# Designing an antibody Fv against phage tail protein E

The target is phage tail protein E from Moraxellaceae, or possibly one domain of it: MTEQQQTENRDILQQDSQRIDLDSPLMMGDLKIESLEIRKPNVAALQGIKLSDLAQGDTLAICTVLPRVCTPSLTKAQIAQLDPADLAQIGGVFVLFLQPKSVRAEMLRQL

The starting antibody Fv is: VH: QVQLVQSGAEVKKPGASVKVSCKAFGYTFTMYLIHWVRQAPGQGLEWVGWILRNSDLTNYAQKFQGRVTMTRDTSISTAYMELSRLRSDDTAVYYCARGIPFLRFINIWGQGTMVTVSS VL: DIQMTQSPSSVSASVGDRVTIACRASESVRSILNWYQQRPGKAPQLLIYAASRLWSGVPSRFSGSGSGTDFTLTINSLQPEDFATYYCQQGRTSPVTFGGGTKLEIK

Folding the sequences together gives this model.
């Protein structure tokens, strides 16, 4: 295994932003949205939800935080139409971002 | 050591059901999919479906709709696949395998469970 | 459903040879294409993800290329442990689908 490959594997779980390729693309007018970039939420982005709900993959918590940290920006209507498989992807990203540094280090060792 | 451990081999008659278990050990990330993939003797890999660890959310291949049920018991880190109305062409090794939903690959596989359906 | 077609279905080769395996998707999977190695009697193991990125611990003699619909796996300087069956798999959309496999046998 090369030093570059070890760095790439480490980067999967260490990034402060994650790209999601949508299973079911969204439409923004005539524009087809096929991927999302989700940033690590700060405290302001987490307001109005319980952290435990987001950490457990709660749908309402995910849909509440997503528009605050997602590029491109999504409307409530677009978020409500997300495919459940895409919701699972998004939830996994938020669960990752909520992990303490030590837990993320252990997850990297387990890849 | 991260691993998935499956229940032992099963021999069934046509028309019966089988339930295979898959227990996860040593894994700290709690938001994952358990995929089920089967392989008939001498044949390729065929995806059956997945279940999310954290909820009852499932996704089944159309071929198995109505015959497969995937369940979980999160308290013991175990996923199950039940396949009903078995027929001889369901004879296969059934693998469970773990994926992190947003990584789009499958990197940890169980050892496989042979299910033999014969009259 | 996205159908994955692998070719050849089998190949005979000698230690030290270069082997190329092709995988074609019925519609674009962008770069969400993975390769697995399966040794006889064993579970599959991830080799390459995202079309071209080597998984942890995979020797550098393995490489992947392609995007969209056409992908290749290349093994340079074949080793005895490389005699196995290789599968491509798209992760772009449900249902998850695999190629039919390519069995690599020693000549």
């Amino acid at each position: 295994m090369t030093e570059q490959q070890q760095t790439e594997n480490r980067d999967i779980l260490q990034q402060d932003s994650q790209r999601i390729d949508l299973d079911s693309p969204l439409m923004m007018g005539d524009l087809k949205i096929e991927s999302l970039e989700i940033r690590k939420p700060n405290v302001a982005a987490l307001q109005g939800i319980k952290l435990s709900d987001l950490a457990q993959g709660d749908t309402l918590a995910i849909c509440t935080v997503l528009p605050r940290v997602c590029t491109p920006s999504l409307t409530k209507a677009q978020i409500a139409q997300l495919d459940p498989a895409d919701l699972a992807q998004i939830g996994g990203v938020f669960v990752l971002f909520l992990q303490p540094k030590s837990v993320r280090a252990e997850m990297l060792r387990q890849l | 050591q991260v691993q998935l451990v499956q229940s032992g081999a099963e021999v069934k008659k046509p028309g019966a059901s089988v339930k295979v278990s898959c227990k996860a050990f040593g894994y700290t990330f709690t938001m994952y999919l358990i995929h089920w993939v089967r392989q008939a003797p001498g044949q390729g890999l065929e995806w059956v479906g997945w279940i999310l660890r954290n909820s009852d959310l499932t996704n089944y291949a159309q071929k198995f709709q109505g015959r497969v049920t995937m369940t979980r018991d999160t308290s013991i880190s175990t996923a199950y696949m039940e396949l009903s109305r078995l027929r001889s062409d369901d004879t296969a090794v059934y693998y469970c395998a773990r994926g992190i939903p947003f990584l789009r690959f499958i990197n940890i596989w169980g050892q496989g469970t042979m299910v033999t359906v014969s009259s | 459903d996205i159908q994955m077609t692998q070719s050849p279905s089998s190949v005979s080769a000698s230690v030290g040879d270069r082997v190329t395996i092709a995988c074609r998707a019925s519609e674009s999977v962008r770069s969400i294409l993975n390769w697995y190695q399966q040794r006889p009697g064993k579970a599959p193991q991830l080799l390459i993800y995202a079309a071209s990125r080597l998984w942890s611990g995979v020797p550098s003699r393995f490489s992947g290329s392609g995007s969209g619909t056409d992908f290749t796996l290349t093994i340079n300087s074949l080793q005895p442990e490389d005699f196995a069956t290789y599968y491509c798999q798209q992760g772009r959309t449900s249902p998850v689908t695999f190629g039919g496999g390519t069995k690599l046998e020693i000549k």

Antibody residues carry the prefix H: or L: for the heavy or light chain, and target residues have no prefix. Numbering is sequential along each chain. All structures and outcomes here are computed predictions, plausible but untested by experiment.

The site has a largely nonpolar helical face, running from P84 to L96 and joined by M107, Q110 and L111, which meets the heavy chain. Beside it, D21, D23 and E34 form an acidic edge that mainly faces the light chain. Each variant is built on, and compared with, the best design so far, called the parent.

## CDR-H1 and the helical face

What does H:M31L do to binding? Predicted affinity falls. Leucine covers G91, G92 and V95, as methionine does, and also reaches G57. Some contacts appear elsewhere, but the backbone hydrogen bonds from H:G26 and H:T28 to Q110 disappear, suggesting that the branched side chain changes how the loop sits.

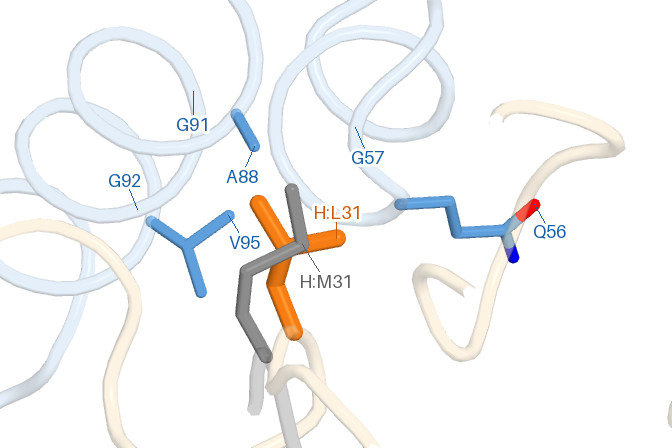
H:M31L, with the old side chain in gray, the new one in orange, and target residues including G57, G91, G92 and V95 in blue. Only one of the repeated predictions is pictured each time, with dashes for its possible hydrogen bonds; the text goes by what most predictions agree on, which may be fewer bonds.

And if that replacement comes as part of H:F29S + H:M31L? The pair is predicted to impair binding, and the antibody can no longer be placed reliably. In the parent, H:F29 lies against V95, L96 and M107. A small, polar serine would cover this greasy patch poorly, though its effect cannot be separated from the leucine's.

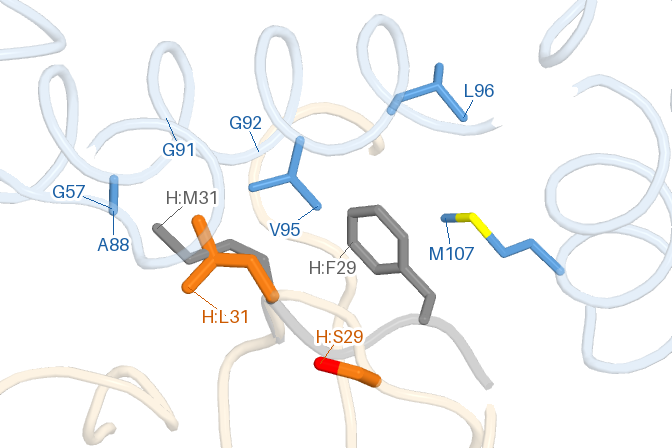
H:F29S + H:M31L, shown with target residues including G92, V95, L96 and M107.

## The rim of the site

How does the light chain respond to L:I32P + L:L54V? Predicted affinity is about the same, so the parent stays. Valine keeps leucine's contact with Q5, while proline only grazes D21, where isoleucine sat closely. The salt bridge from L:R53 to E8 and the hydrogen bond from H:R104 to the D21 backbone are lost at little apparent cost.

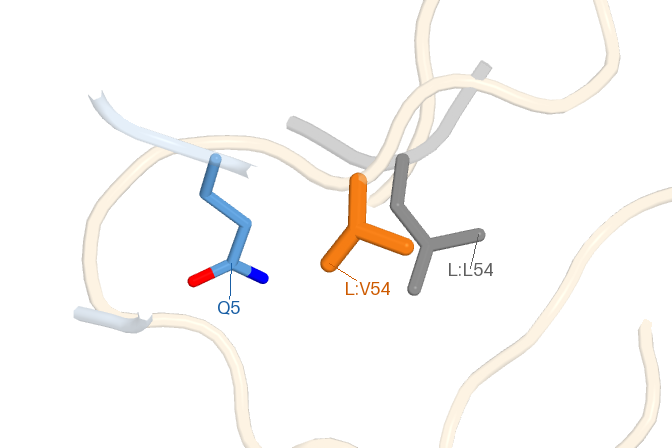
L:L54V beside target residue Q5.

What would you expect from H:W50I + L:R53K? The modelled interface deteriorates sharply, leaving no dependable binding arrangement. In the parent, the tryptophan rests on A85 and the arginine pairs with E8. Since the previous variant tolerates losing that salt bridge, removal of the broad aromatic ring is the likelier cause, but neither replacement is tested alone.

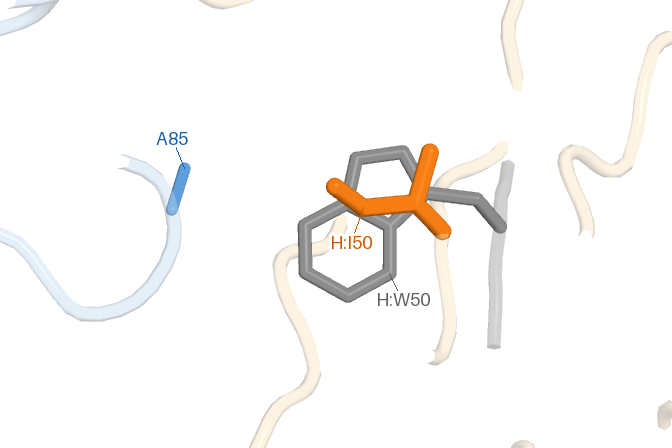
H:W50I beside target residue A85.

## CDR-H3 and its base

Does H:R104K, which keeps the positive charge, make a difference? Predicted affinity rises, and this variant becomes the parent. Arginine hydrogen-bonds to Q89 and the D21 backbone. Lysine keeps the backbone bond, leaves Q89 and settles against D21. Its slimmer side chain may fit better beside the acidic edge, but the contacts alone do not explain the gain, especially as the L:R53 salt bridge and the bond from L:R92 to the L22 backbone are lost.

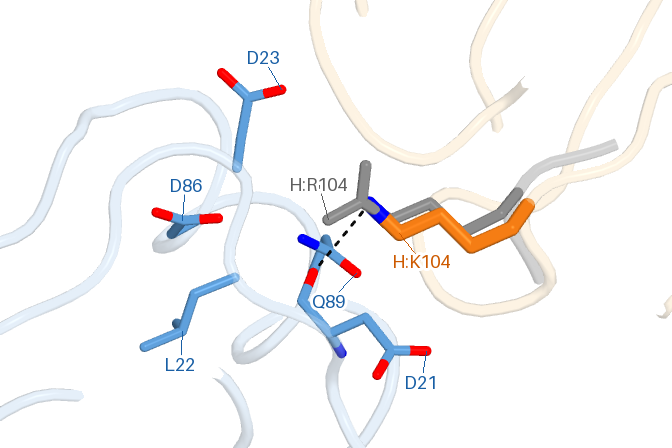
H:R104K among target residues D21, L22, D23, D86 and Q89.

What follows from H:I108H + L:V29I? The modelled interface improves, and both replacements are carried forward. H:I108 merely brushes Q110, whereas histidine, with its polar ring nitrogens, hydrogen-bonds to that residue's backbone. Neither side chain at L:29 makes steady contact with the target, yet L:R92 regains its bond to L22 and L:S94 adds one to D23. Either replacement, or both, could be responsible.

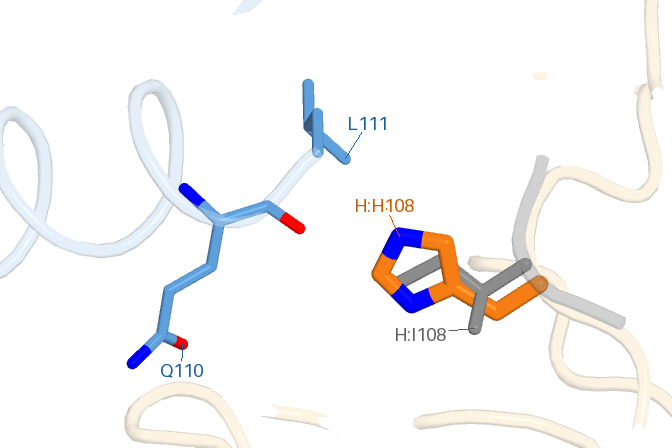
H:I108H beside target residues Q110 and L111.

Next door, what happens with H:N107F? Predicted affinity falls steeply. Asparagine hardly reaches L111, and phenylalanine presses against it, but H:L103 loses its own contacts with L111 and L13. The ring may be taking a surface that the loop already uses well.

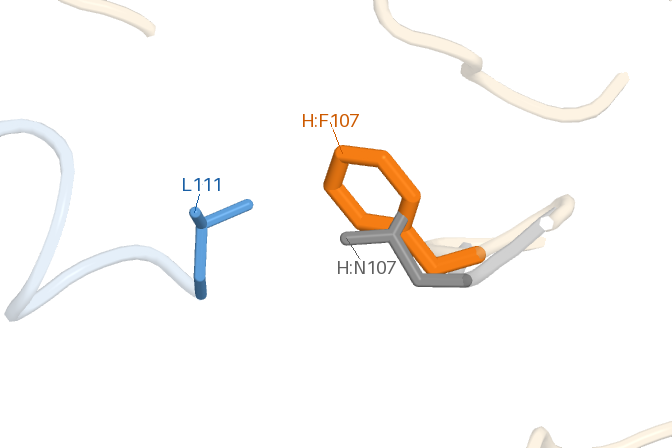
H:N107F beside target residue L111.

## CDR-H2 and the surrounding loops

How does H:L33V + H:W50Y fare? It is predicted to impair binding severely. Neither residue at H:33 holds a steady target contact, and tyrosine only skims A85, which tryptophan covered. The antibody shifts, parting H:P101 from A88 and L:R30 from E34. As with the earlier isoleucine, the bulk of tryptophan may be missed, although the smaller valine could also alter the support beneath the loops.

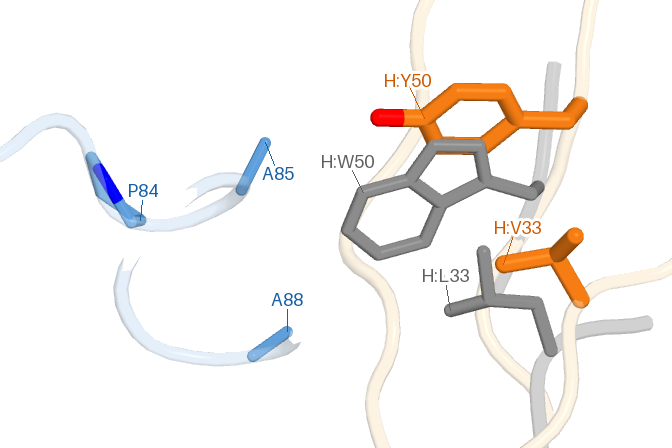
H:L33V + H:W50Y, shown with target residues P84, A85 and A88.

Suppose one side chain shrinks and another grows, as in H:L57V + L:I32Y? The modelled interface deteriorates. Tyrosine keeps the contact with D21 and adds a hydrogen bond, but the shorter valine nearly loses P84. Meanwhile H:F102 leaves Q18, and H:L103 leaves I12 and L13. The new polar bond apparently cannot repay the lost packing.

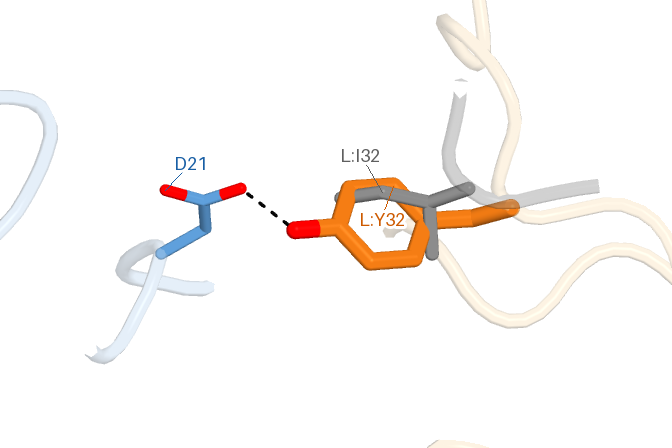
L:I32Y beside target residue D21.

What about H:N107D, a change of charge with little change of shape? Predicted affinity drops a long way. Aspartate, like asparagine, scarcely meets L111, but H:T28 loses its hydrogen bonds to Q110 and H:F29 comes away from L96. With both phenylalanine and aspartate faring badly, this position seems to need a small, neutral side chain, perhaps to keep the neighbouring loops in place.

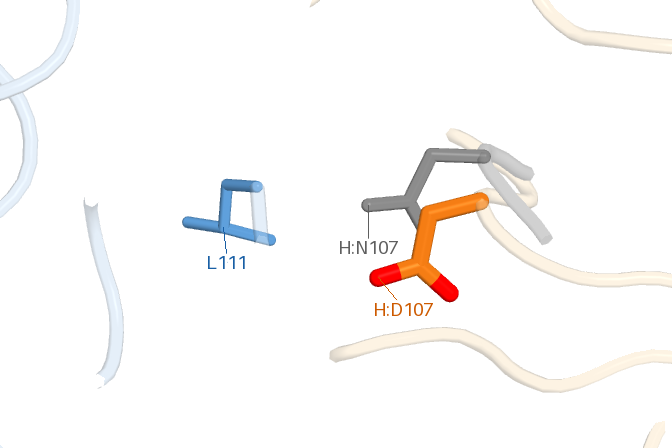
H:N107D beside target residue L111.

Where does H:L57V + H:K104R leave us? This combination is predicted to impair binding. Valine again withdraws from P84. Arginine recovers its contacts with Q89 and forms a salt bridge with D23, while L:R30 loses its bridge to E34. The result agrees with the earlier preference for lysine, though valine may share the cost.

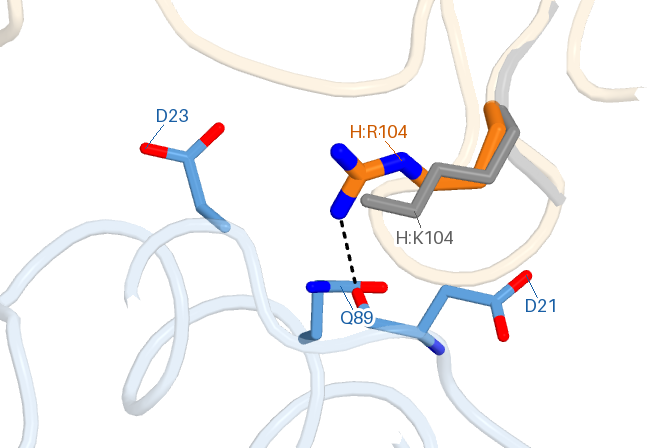
H:K104R with target residues D21, D23 and Q89.

## The light chain and the acidic edge

Does L:T93H change anything? Predicted affinity holds roughly level, and the parent keeps its threonine. Both residues hydrogen-bond to the backbone of D23, which probably explains why their different shapes matter so little.

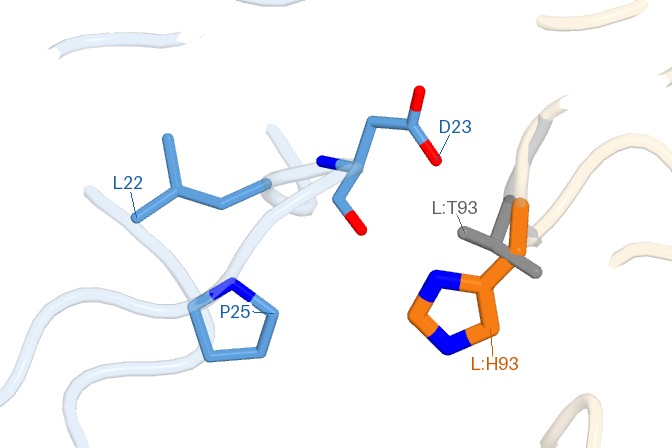
L:T93H near target residues L22, D23 and P25.

What is the effect of H:L52S + L:S94N? The modelled interface deteriorates markedly. Serine at H:52 gives up leucine's faint contact with A88. At L:94, the backbone bond to D23 survives, but asparagine does not reproduce the bond made by the serine hydroxyl. H:M31 and H:L57 gain contacts while H:L103 loses L13 and L111, so the change is widespread and cannot be assigned to one replacement.

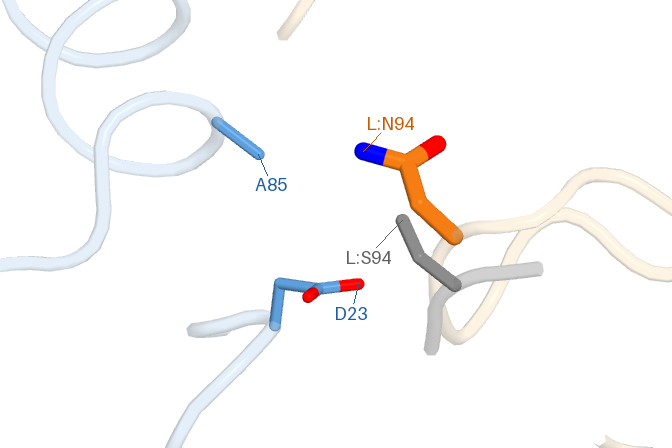
L:S94N with target residues D23 and A85.

What if a charge is removed, with L:R30L? Predicted affinity falls sharply, and no trustworthy placement emerges. The parent's arginine sits near the like-charged R19, but it also forms salt bridges with D21 and E34. Leucine can make neither, and those attractions appear to outweigh any repulsion it relieves.

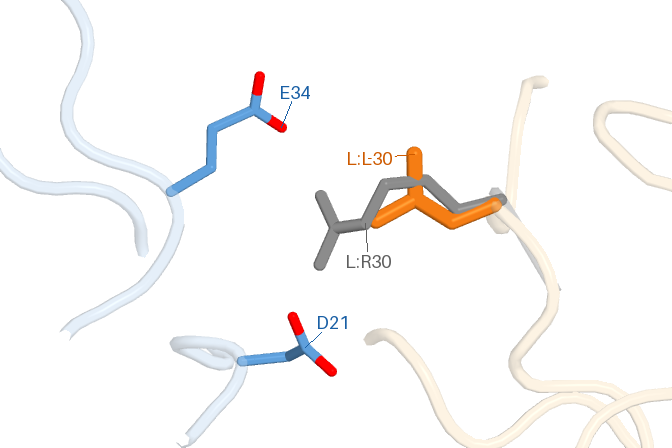
L:R30L laid onto the parent's pose, with target residues D21 and E34.

And if a charge is added, with L:S94D? This is predicted to impair binding greatly, leaving the antibody's position uncertain. Serine bonds to D23 through both backbone and side chain. Aspartate would replace a hydrogen-bond donor with a negative charge facing another. Together with the asparagine variant, this suggests that the small hydroxyl suits the spot.

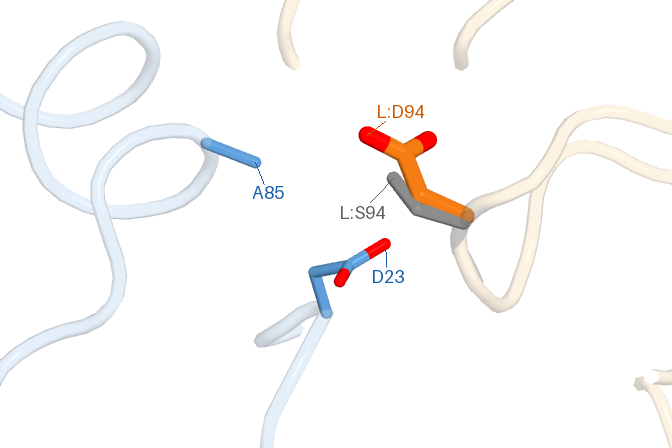
L:S94D laid onto the parent's pose, with target residues D23 and A85.

## CDR-H3 at the centre of the site

What happens when H:K104R + H:H108I restores the starting heavy chain? The modelled interface deteriorates substantially. Arginine engages D23 and Q89 in place of lysine's close fit against D21, and isoleucine cannot make histidine's bond to the Q110 backbone. L:V29I is still present, so that replacement alone does not sustain the earlier gains.

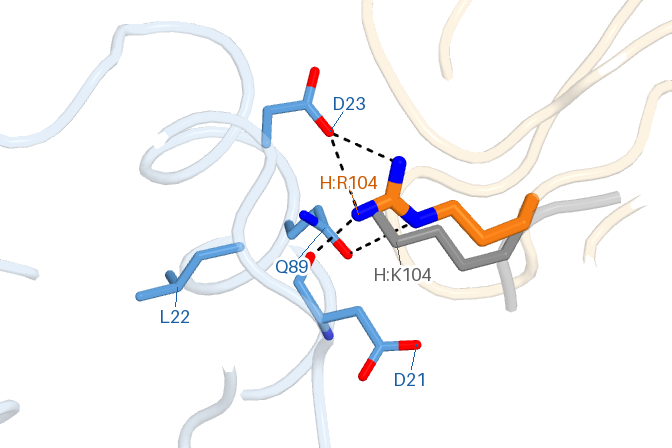
H:K104R among target residues D21, L22, D23 and Q89.

How do more polar side chains fare in H:F102H + L:Y49N? Predicted affinity falls. Phenylalanine nestles among L13, Q18, Q89, G92, V93 and L96. Histidine hydrogen-bonds to Q18 and meets I20, but loses L13, G92 and L96. At L:49, asparagine gives up tyrosine's contact with I12 and only brushes N9. Both replacements reduce nonpolar coverage, so both may contribute.

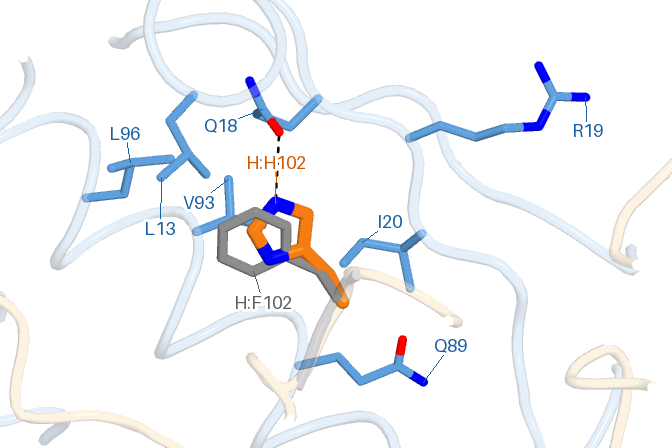
H:F102H among target residues including L13, Q18, I20, Q89, V93 and L96.

## What this target wants from a binder

The best design carries H:R104K + H:I108H + L:V29I. Its predicted binding is far better than that of the starting Fv, and its interface is modelled with moderate confidence.

Its sequence is: VH: QVQLVQSGAEVKKPGASVKVSCKAFGYTFTMYLIHWVRQAPGQGLEWVGWILRNSDLTNYAQKFQGRVTMTRDTSISTAYMELSRLRSDDTAVYYCARGIPFLKFINHWGQGTMVTVSS VL: DIQMTQSPSSVSASVGDRVTIACRASESIRSILNWYQQRPGKAPQLLIYAASRLWSGVPSRFSGSGSGTDFTLTINSLQPEDFATYYCQQGRTSPVTFGGGTKLEIK

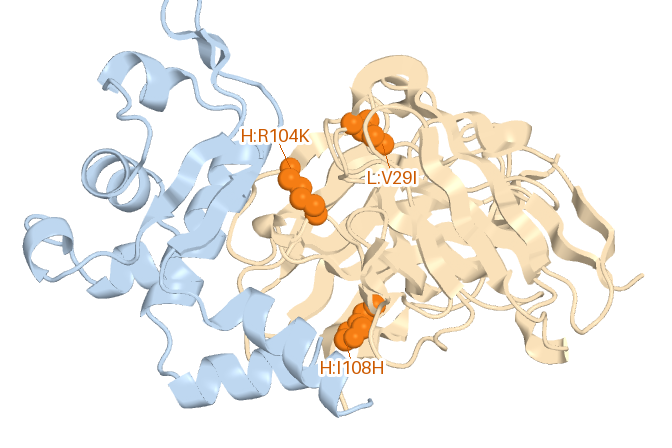
The final complex, with the target in pale blue, the binder in pale orange and the side chains that differ from the start as orange spheres.

On the helical surfaces, the predictions favor substantial hydrophobic side chains: H:F102 at the centre, H:F29 and H:M31 around V95, H:W50 and H:L57 over A85 and P84, and H:L103 and L:Y49 against I12. Much of this evidence comes from paired replacements or from contacts alone, so the share of each position is uncertain.

Along the acidic edge, they favor positive charges and hydrogen-bond donors: arginine at L:30 for D21 and E34, lysine over arginine at H:104, and serine at L:94 for D23. L:93 accepts either threonine or histidine. Near the target's C terminus, they favor asparagine at H:107 and hydrogen bonds to Q110 from CDR-H1 and, probably, H:H108.

The changes to avoid are an acid facing D23, removal of the charge at L:30, bulk or negative charge at H:107, and smaller or more polar residues in place of the interface aromatics. In these models, a new local contact often comes with lost contacts in another loop, so each replacement is best judged across the whole interface.